Target, the Transposase Tn5 dimerisation domain-containing protein from the Terrabacteria group (possibly a single domain): MRPEQPCSIALETDEWQALAAVHLQTTHLPRTPPSLRDAMRWIGQLGGFLARTGDGDPGVKVLWQGFQRLHNLTIMWRLARGT

Starting design, a 94-residue minibinder: MERFEILKDSLYRIYKKIFGDEEKAKNFVEKAFEYFKKNNLSEEEFKGAIEYNVLFFYSQQKKDKKLFFKYLEKIDNLSAEEAIKFLEELLKKQ

The two are predicted to dock like this:
Amino acid sequence: MRPEQPCSIALETDEWQALAAVHLQTTHLPRTPPSLRDAMRWIGQLGGFLARTGDGDPGVKVLWQGFQRLHNLTIMWRLARGT
Amino acid sequence: MERFEILKDSLYRIYKKIFGDEEKAKNFVEKAFEYFKKNNLSEEEFKGAIEYNVLFFYSQQKKDKKLFFKYLEKIDNLSAEEAIKFLEELLKKQ
Repeated sequence: MRPEQPCSIALETDEWQALAAVHLQTTHLPRTPPSLRDAMRWIGQLGGFLARTGDGDPGVKVLWQGFQRLHNLTIMWRLARGT
Repeated sequence: MERFEILKDSLYRIYKKIFGDEEKAKNFVEKAFEYFKKNNLSEEEFKGAIEYNVLFFYSQQKKDKKLFFKYLEKIDNLSAEEAIKFLEELLKKQ
């Protein structure tokens, strides 16, 4: 998968919306999903990766933890939307 | 789930602080418990979702996403009771 592609090719709508809601600090999300690169960095942040300026991409361990936390984040997003 | 029922008053206080509206807080907490039952979520799923939801709203109010990730690490290492107590104390310092 190319990092420029929309993250929606790999993530469900609720999943990338949950990531975007936290990253943008809003429930009013744009219609366009973020890139796969941005989504993977956000998932890394969930896993404990400090995404400081100049940092590379998150490693495998951090991504695995981030994906585990993404499950809870997606449920959180469904609650936040009022479902 | 019984553990979270015991903490329900704490959740009401937390969401009252978040929303600034007692009725909205009550409705949100009731809908959250209804969602948990309706969707047959595990205690771990409900714990995680509620705690992440409180942190989400807290970081949104502060307009600082770094607070979400900072406190996420802390609450993931706490029991449900400990995490809710921490979050309630966090909100009182506003």

The site was mostly helical, with a hydrophobic surface formed by target Val22, Leu46, Leu73, Ile75, Met76 and Leu79, alongside polar His23, Gln25, Arg69 and His71. The binder met it mainly with helices 3 and 4, helped by helix 2. Every structure and effect described here came from computational prediction, and none was measured.

With Lys66→Glu/Ile substitution at 73, that is Lys66→Glu/Glu73→Ile, the first candidate was predicted to bind better than the start. In helix 4, binder Glu73 gave up a salt bridge to target Arg69. Ile73 only grazed target Gly48 and Arg69, and Glu66 brushed target Gln45, but binder Leu72 now lay against target Leu46. That packing may have helped, though neither mutation was tested alone. This candidate became the reference, the best design so far and the base for further mutations.

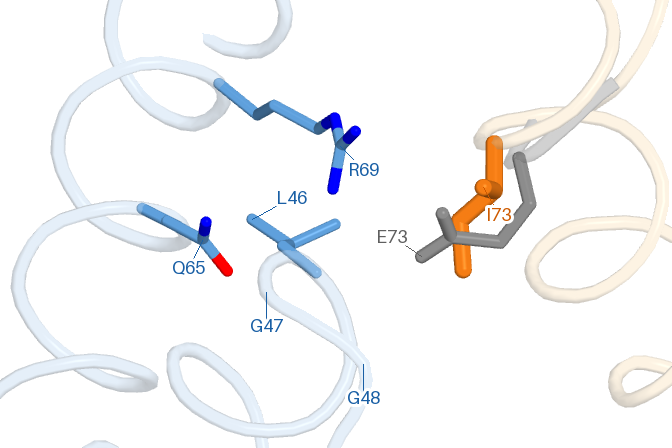
Glu73→Ile near target Gly48 and Arg69, with the old side chain gray, the new one orange and target residues blue. Each close-up shows one of several predicted models, with close polar atoms joined by dashes; the discussion ignores those that don't recur across predictions.

Lys31→Trp/Tyr52→Thr amounted to a large downgrade in predicted binding. No reliable pose emerged. Binder Lys31 in helix 2 had made no steady contact, whereas Tyr52 in helix 3 had spanned target Arg69, Asn72, Leu73 and Met76. Losing that broad ring seemed the likelier cause.

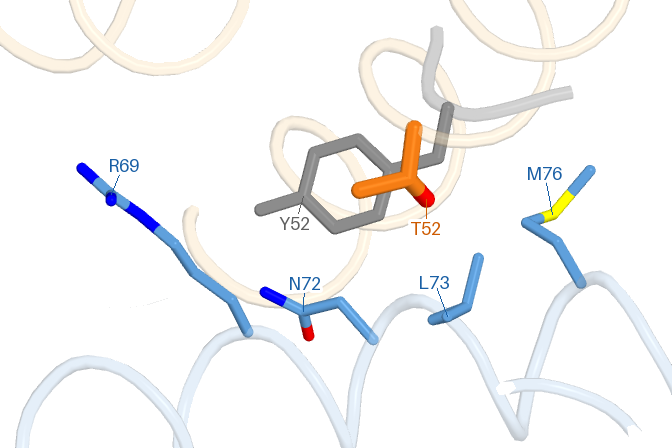
Tyr52→Thr beside target Arg69, Asn72, Leu73 and Met76.

With Leu41→Tyr/Tyr52→Leu, the binder was expected to underperform the reference. Its loop residue Tyr41 gained a hydrogen bond to target His71, while its Glu45 lost one. Of the old ring's four target partners, Leu52 kept only Arg69, suggesting that leucine was too small to cover the patch.

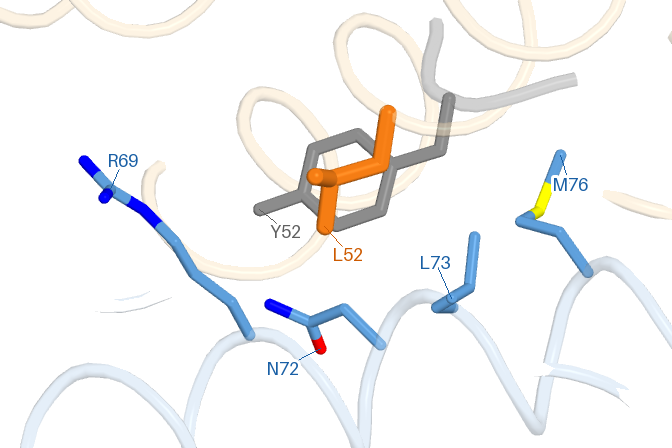
Tyr52→Leu beside target Arg69, Asn72, Leu73 and Met76.

With Ser59→Arg in place, the binder was predicted to bind far worse. The helix 3 serine had hydrogen-bonded to target Gln25, and the candidate could not be placed with confidence. A long, charged side chain probably fitted poorly where a small hydroxyl had served.

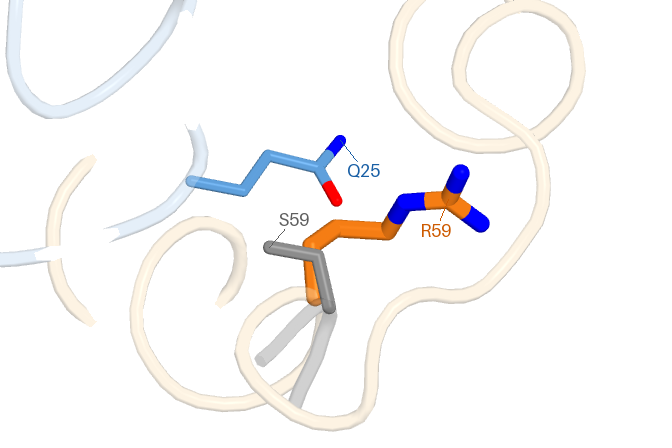
Ser59→Arg near target Gln25.

Phe68→Lys/Ile73→Arg was a steep downgrade in modelled binding, leaving the pose uncertain. Binder Phe68 in helix 4 had covered target Val22 and Leu73, poor partners for a charge. Arg73 may also have been repelled by target Arg69.

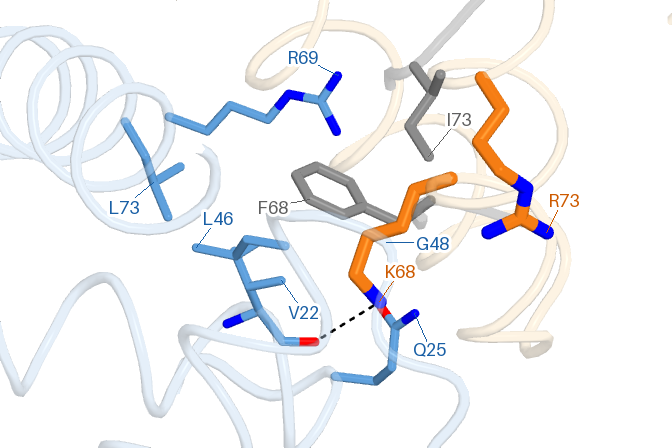
Phe68→Lys/Ile73→Arg near target Val22, Arg69 and Leu73.

Carrying Phe56→Ala/Phe68→Leu, the binder fell far below the reference in prediction, with no dependable pose. Its Phe56 in helix 3 had rested on target Ala21, Val22 and Thr27, and Phe68 had shared Val22. Both replacements were nonpolar but smaller, so size or ring shape apparently mattered at one or both positions.

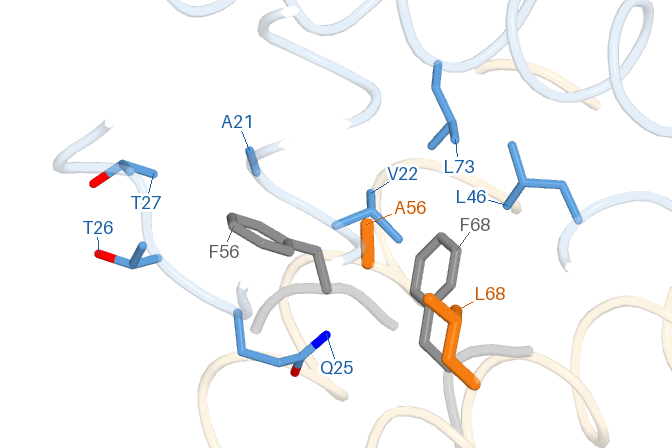
Phe56→Ala/Phe68→Leu near target Ala21, Val22, Thr27 and Leu73.

With Lys65→His/Leu72→Phe in helix 4, binding was computed to be much worse, and the arrangement was unclear. Binder Lys65 had hydrogen-bonded to target His23, and Leu72 had sat against target Leu46 and Arg69. Histidine may have lacked the reach, or phenylalanine may have crowded its neighbours.

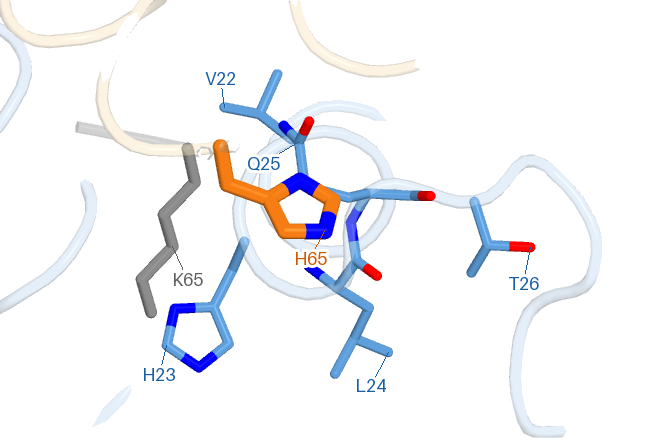
Lys65→His, laid onto the earlier design's pose, near target His23 and Gln25.

Tyr52→Phe/Lys65→Leu counted as a major predicted downgrade. No trustworthy complex emerged. Binder position 52 kept its ring but lost its hydroxyl, while position 65 lost the amine suited to target His23. The pairing left it unknown whether phenylalanine alone would be tolerated.

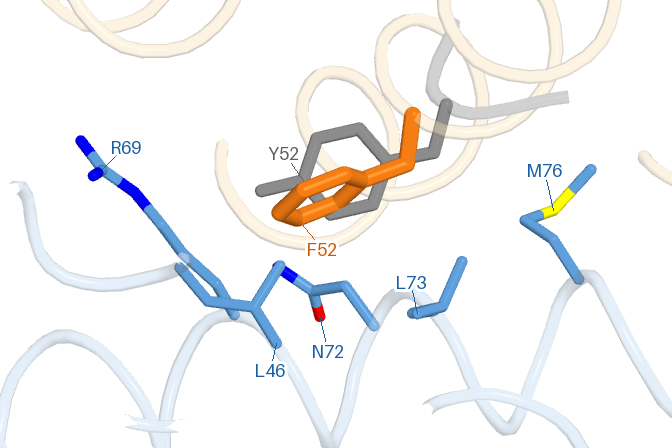
Tyr52→Phe among target Arg69, Asn72, Leu73 and Met76.

With Glu45→Leu/Phe56→Arg in helix 3, the modelled binder badly underperformed the reference and found no convincing placement. Leucine could not reproduce Glu45's side-chain hydrogen bond to target His71, and arginine brought a charge where a ring had covered target Ala21 and Val22. Either could have been costly.

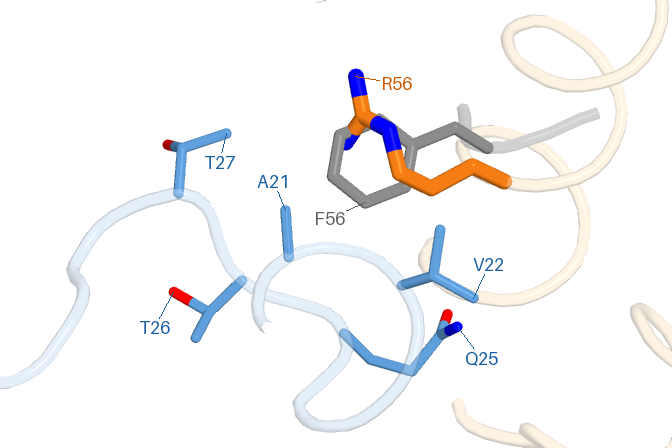
Phe56→Arg near target Ala21, Val22 and Thr27.

With Gln60→Leu/Phe69→Tyr in place, the binder was predicted to bind better, and both mutations entered the reference. Leu60 in helix 3 still lay against target Gln25 and bonded to it through its own backbone, though the glutamine's side-chain bond was gone. Tyr69 in helix 4 kept the ring's contacts with target Val22, Gln45 and Leu46. Binder Lys65 lost its hydrogen bond to target His23, so the contacts offered no clear reason for the gain.

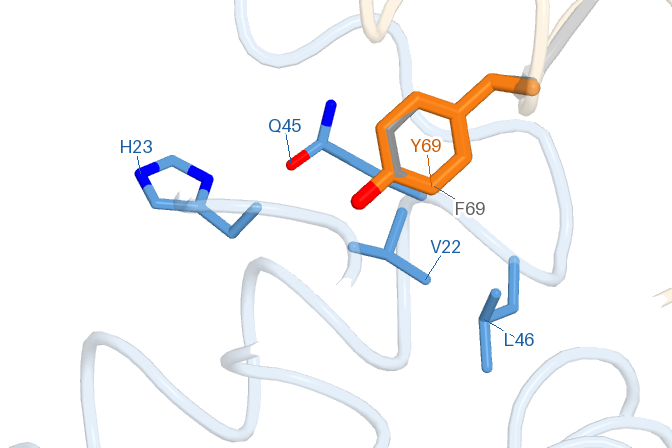
Phe69→Tyr beside target Val22, Gln45 and Leu46.

Phe19→Tyr was roughly neutral for predicted binding and was not kept. Neither ring at this helix 1 position touched the target steadily, so the added hydroxyl presumably had little to do.

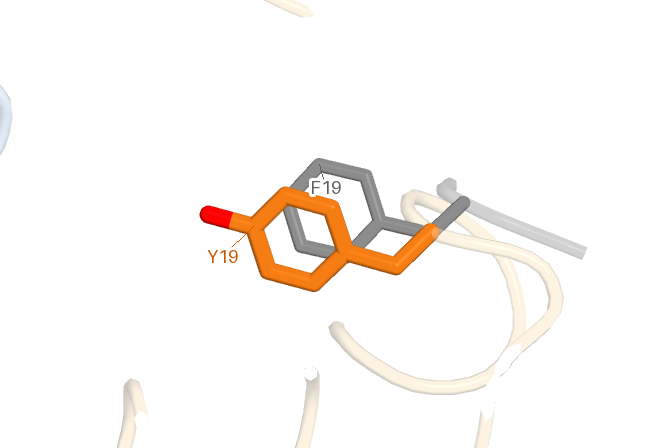
Phe19→Tyr, with no target residue close enough to draw.

With Lys31→Tyr, the binder about matched the reference in prediction. The lysine had skimmed target Gly82 and Thr83, while tyrosine settled against both and against Leu79. Extra contact near the target's chain end apparently added little, and Lys31 stayed.

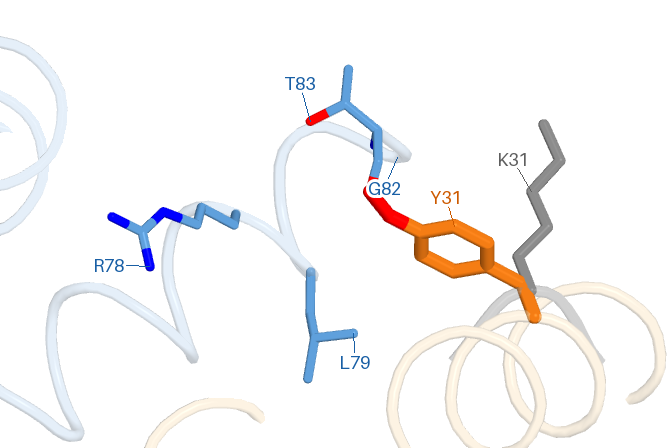
Lys31→Tyr near target Leu79, Gly82 and Thr83.

With Asn53→Ser in helix 3, the binder was expected to bind better, and it became the reference. Both side chains touched target Met76. Elsewhere, binder Lys31 gained a hydrogen bond to the backbone of target Leu79, and binder Phe19 replaced Phe28 against target Thr83. The smaller serine may have let the neighbouring helices settle differently.

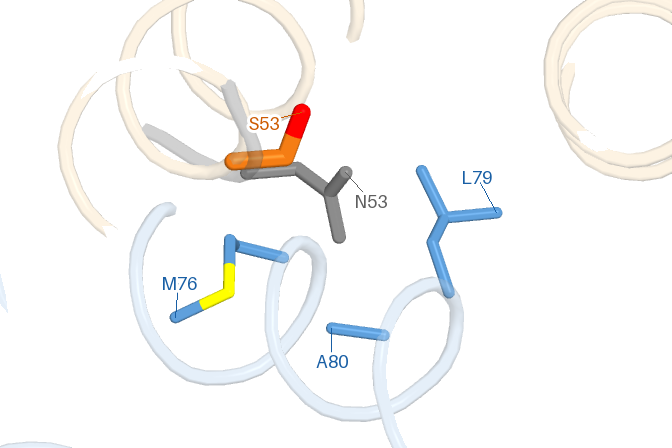
Asn53→Ser beside target Met76, Leu79 and Ala80.

Glu45→Ser/Tyr69→Asn brought a large downgrade in computed binding, and the pose shifted. Ser45 hydrogen-bonded to target Asn72, giving up His71 and Ile75. Asn69 held none of the tyrosine's contacts with target Val22, Gln45 and Leu46. Shortening both side chains probably loosened two separate parts of the interface.

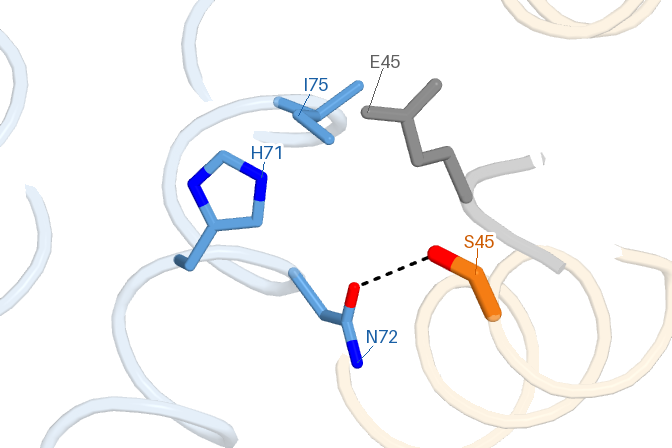
Glu45→Ser near target His71, Asn72 and Ile75.

With Leu72→Gly/Ile73→Thr, the binder was predicted to trail the reference. Gly72 lost the leucine's contacts with target Leu46 and Arg69, while Thr73 remained marginal. Binder Tyr52 also parted from target Arg69, and Ser53 from target Met76. Besides removing nonpolar surface, the flexible glycine may have weakened helix 4.

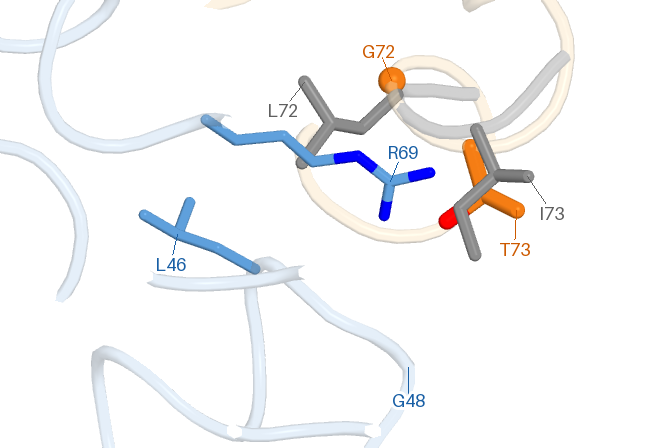
Leu72→Gly/Ile73→Thr near target Leu46, Gly48 and Arg69.

With Lys8→Arg/Phe57→Leu in place, modelled binding was worse. Binder position 8 in helix 1 made no steady contact either way. Phe57 in helix 3 had reached target Ala80 and Thr83, which leucine did not, and binder Phe56 also lost Ala80. That made the missing ring the likelier explanation.

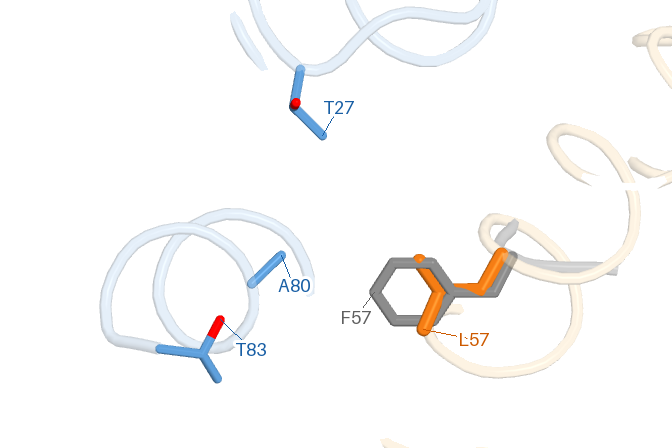
Phe57→Leu near target Thr27, Ala80 and Thr83.

Ala49→Val/Tyr69→Met was a severe downgrade in expected binding. Val49 in helix 3 still met target Ile75, while Met69 kept target Gln45 and Leu46 but lost Val22. A flexible chain may have replaced the ring poorly, or valine may have been too bulky, though the contact changes looked modest for such a drop.

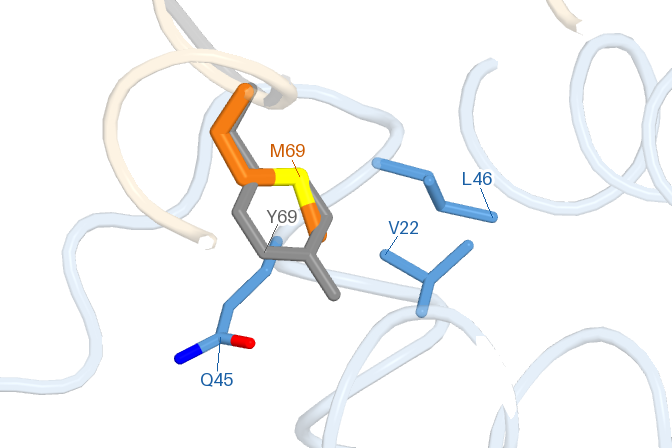
Tyr69→Met beside target Val22, Gln45 and Leu46.

With Lys24→Arg/Lys65→Phe, the binder fell well short of the reference in prediction. Its position 24 in helix 2 still grazed target Thr83, and Phe65 kept the lysine's partners, target His23 and Gln25. Binder Phe19 and Phe57 lost Thr83, but these changes did not readily explain so large a loss.

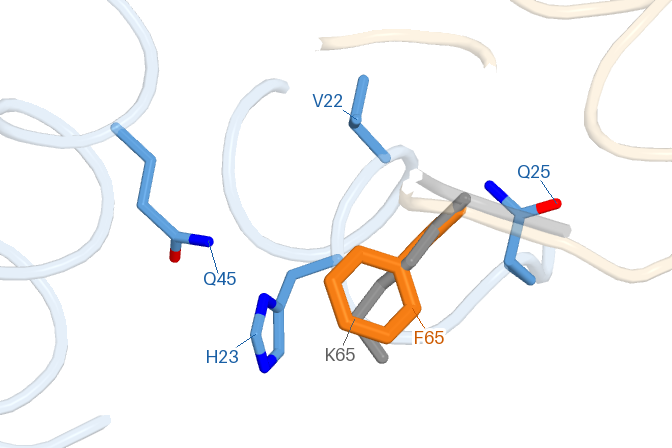
Lys65→Phe near target His23 and Gln25.

The best design overall carried Asn53→Ser/Gln60→Leu/Lys66→Glu/Phe69→Tyr/Glu73→Ile. It was predicted to bind far better than the start, with a confidently modelled interface.

Final sequence: MERFEILKDSLYRIYKKIFGDEEKAKNFVEKAFEYFKKNNLSEEEFKGAIEYSVLFFYSLQKKDKELFYKYLIKIDNLSAEEAIKFLEELLKKQ

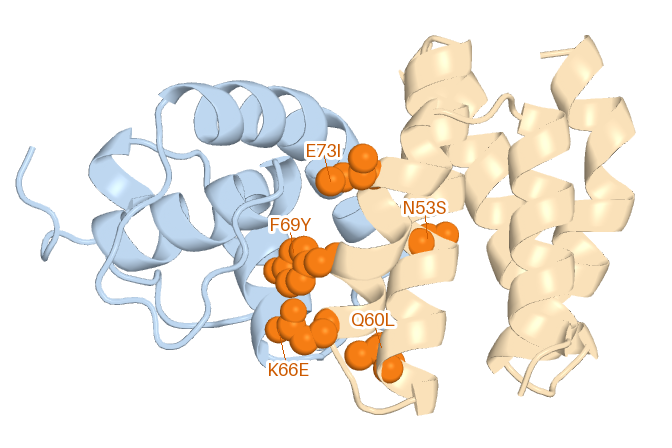
The final complex, with the target pale blue, the binder pale orange and side chains that differ from the start as orange spheres.

The predictions favored a binder that laid aromatic rings from helices 3 and 4 across this target: Tyr52 against target Leu73 and Met76, Phe56, Phe68 and Tyr69 around target Val22, and Phe57 at target Ala80. They also favored leucine at binder position 72 against target Leu46, and small residues at 49 and 53 facing target Ile75 and Met76. The preferred design kept polar links from binder Glu45 to target His71, Ser59 to target Gln25 and Asp76 to target Arg69, with Leu60 and Lys65 beside target Gln25.

The predictions disfavored shrinking those rings or replacing them with charges, as well as arginine at binder position 59, glycine at 72, and every candidate that replaced Glu45 or Lys65. Most of these preferences were inferred from paired mutations. Only the gain from Asn53→Ser and the loss from Ser59→Arg were traced to single positions.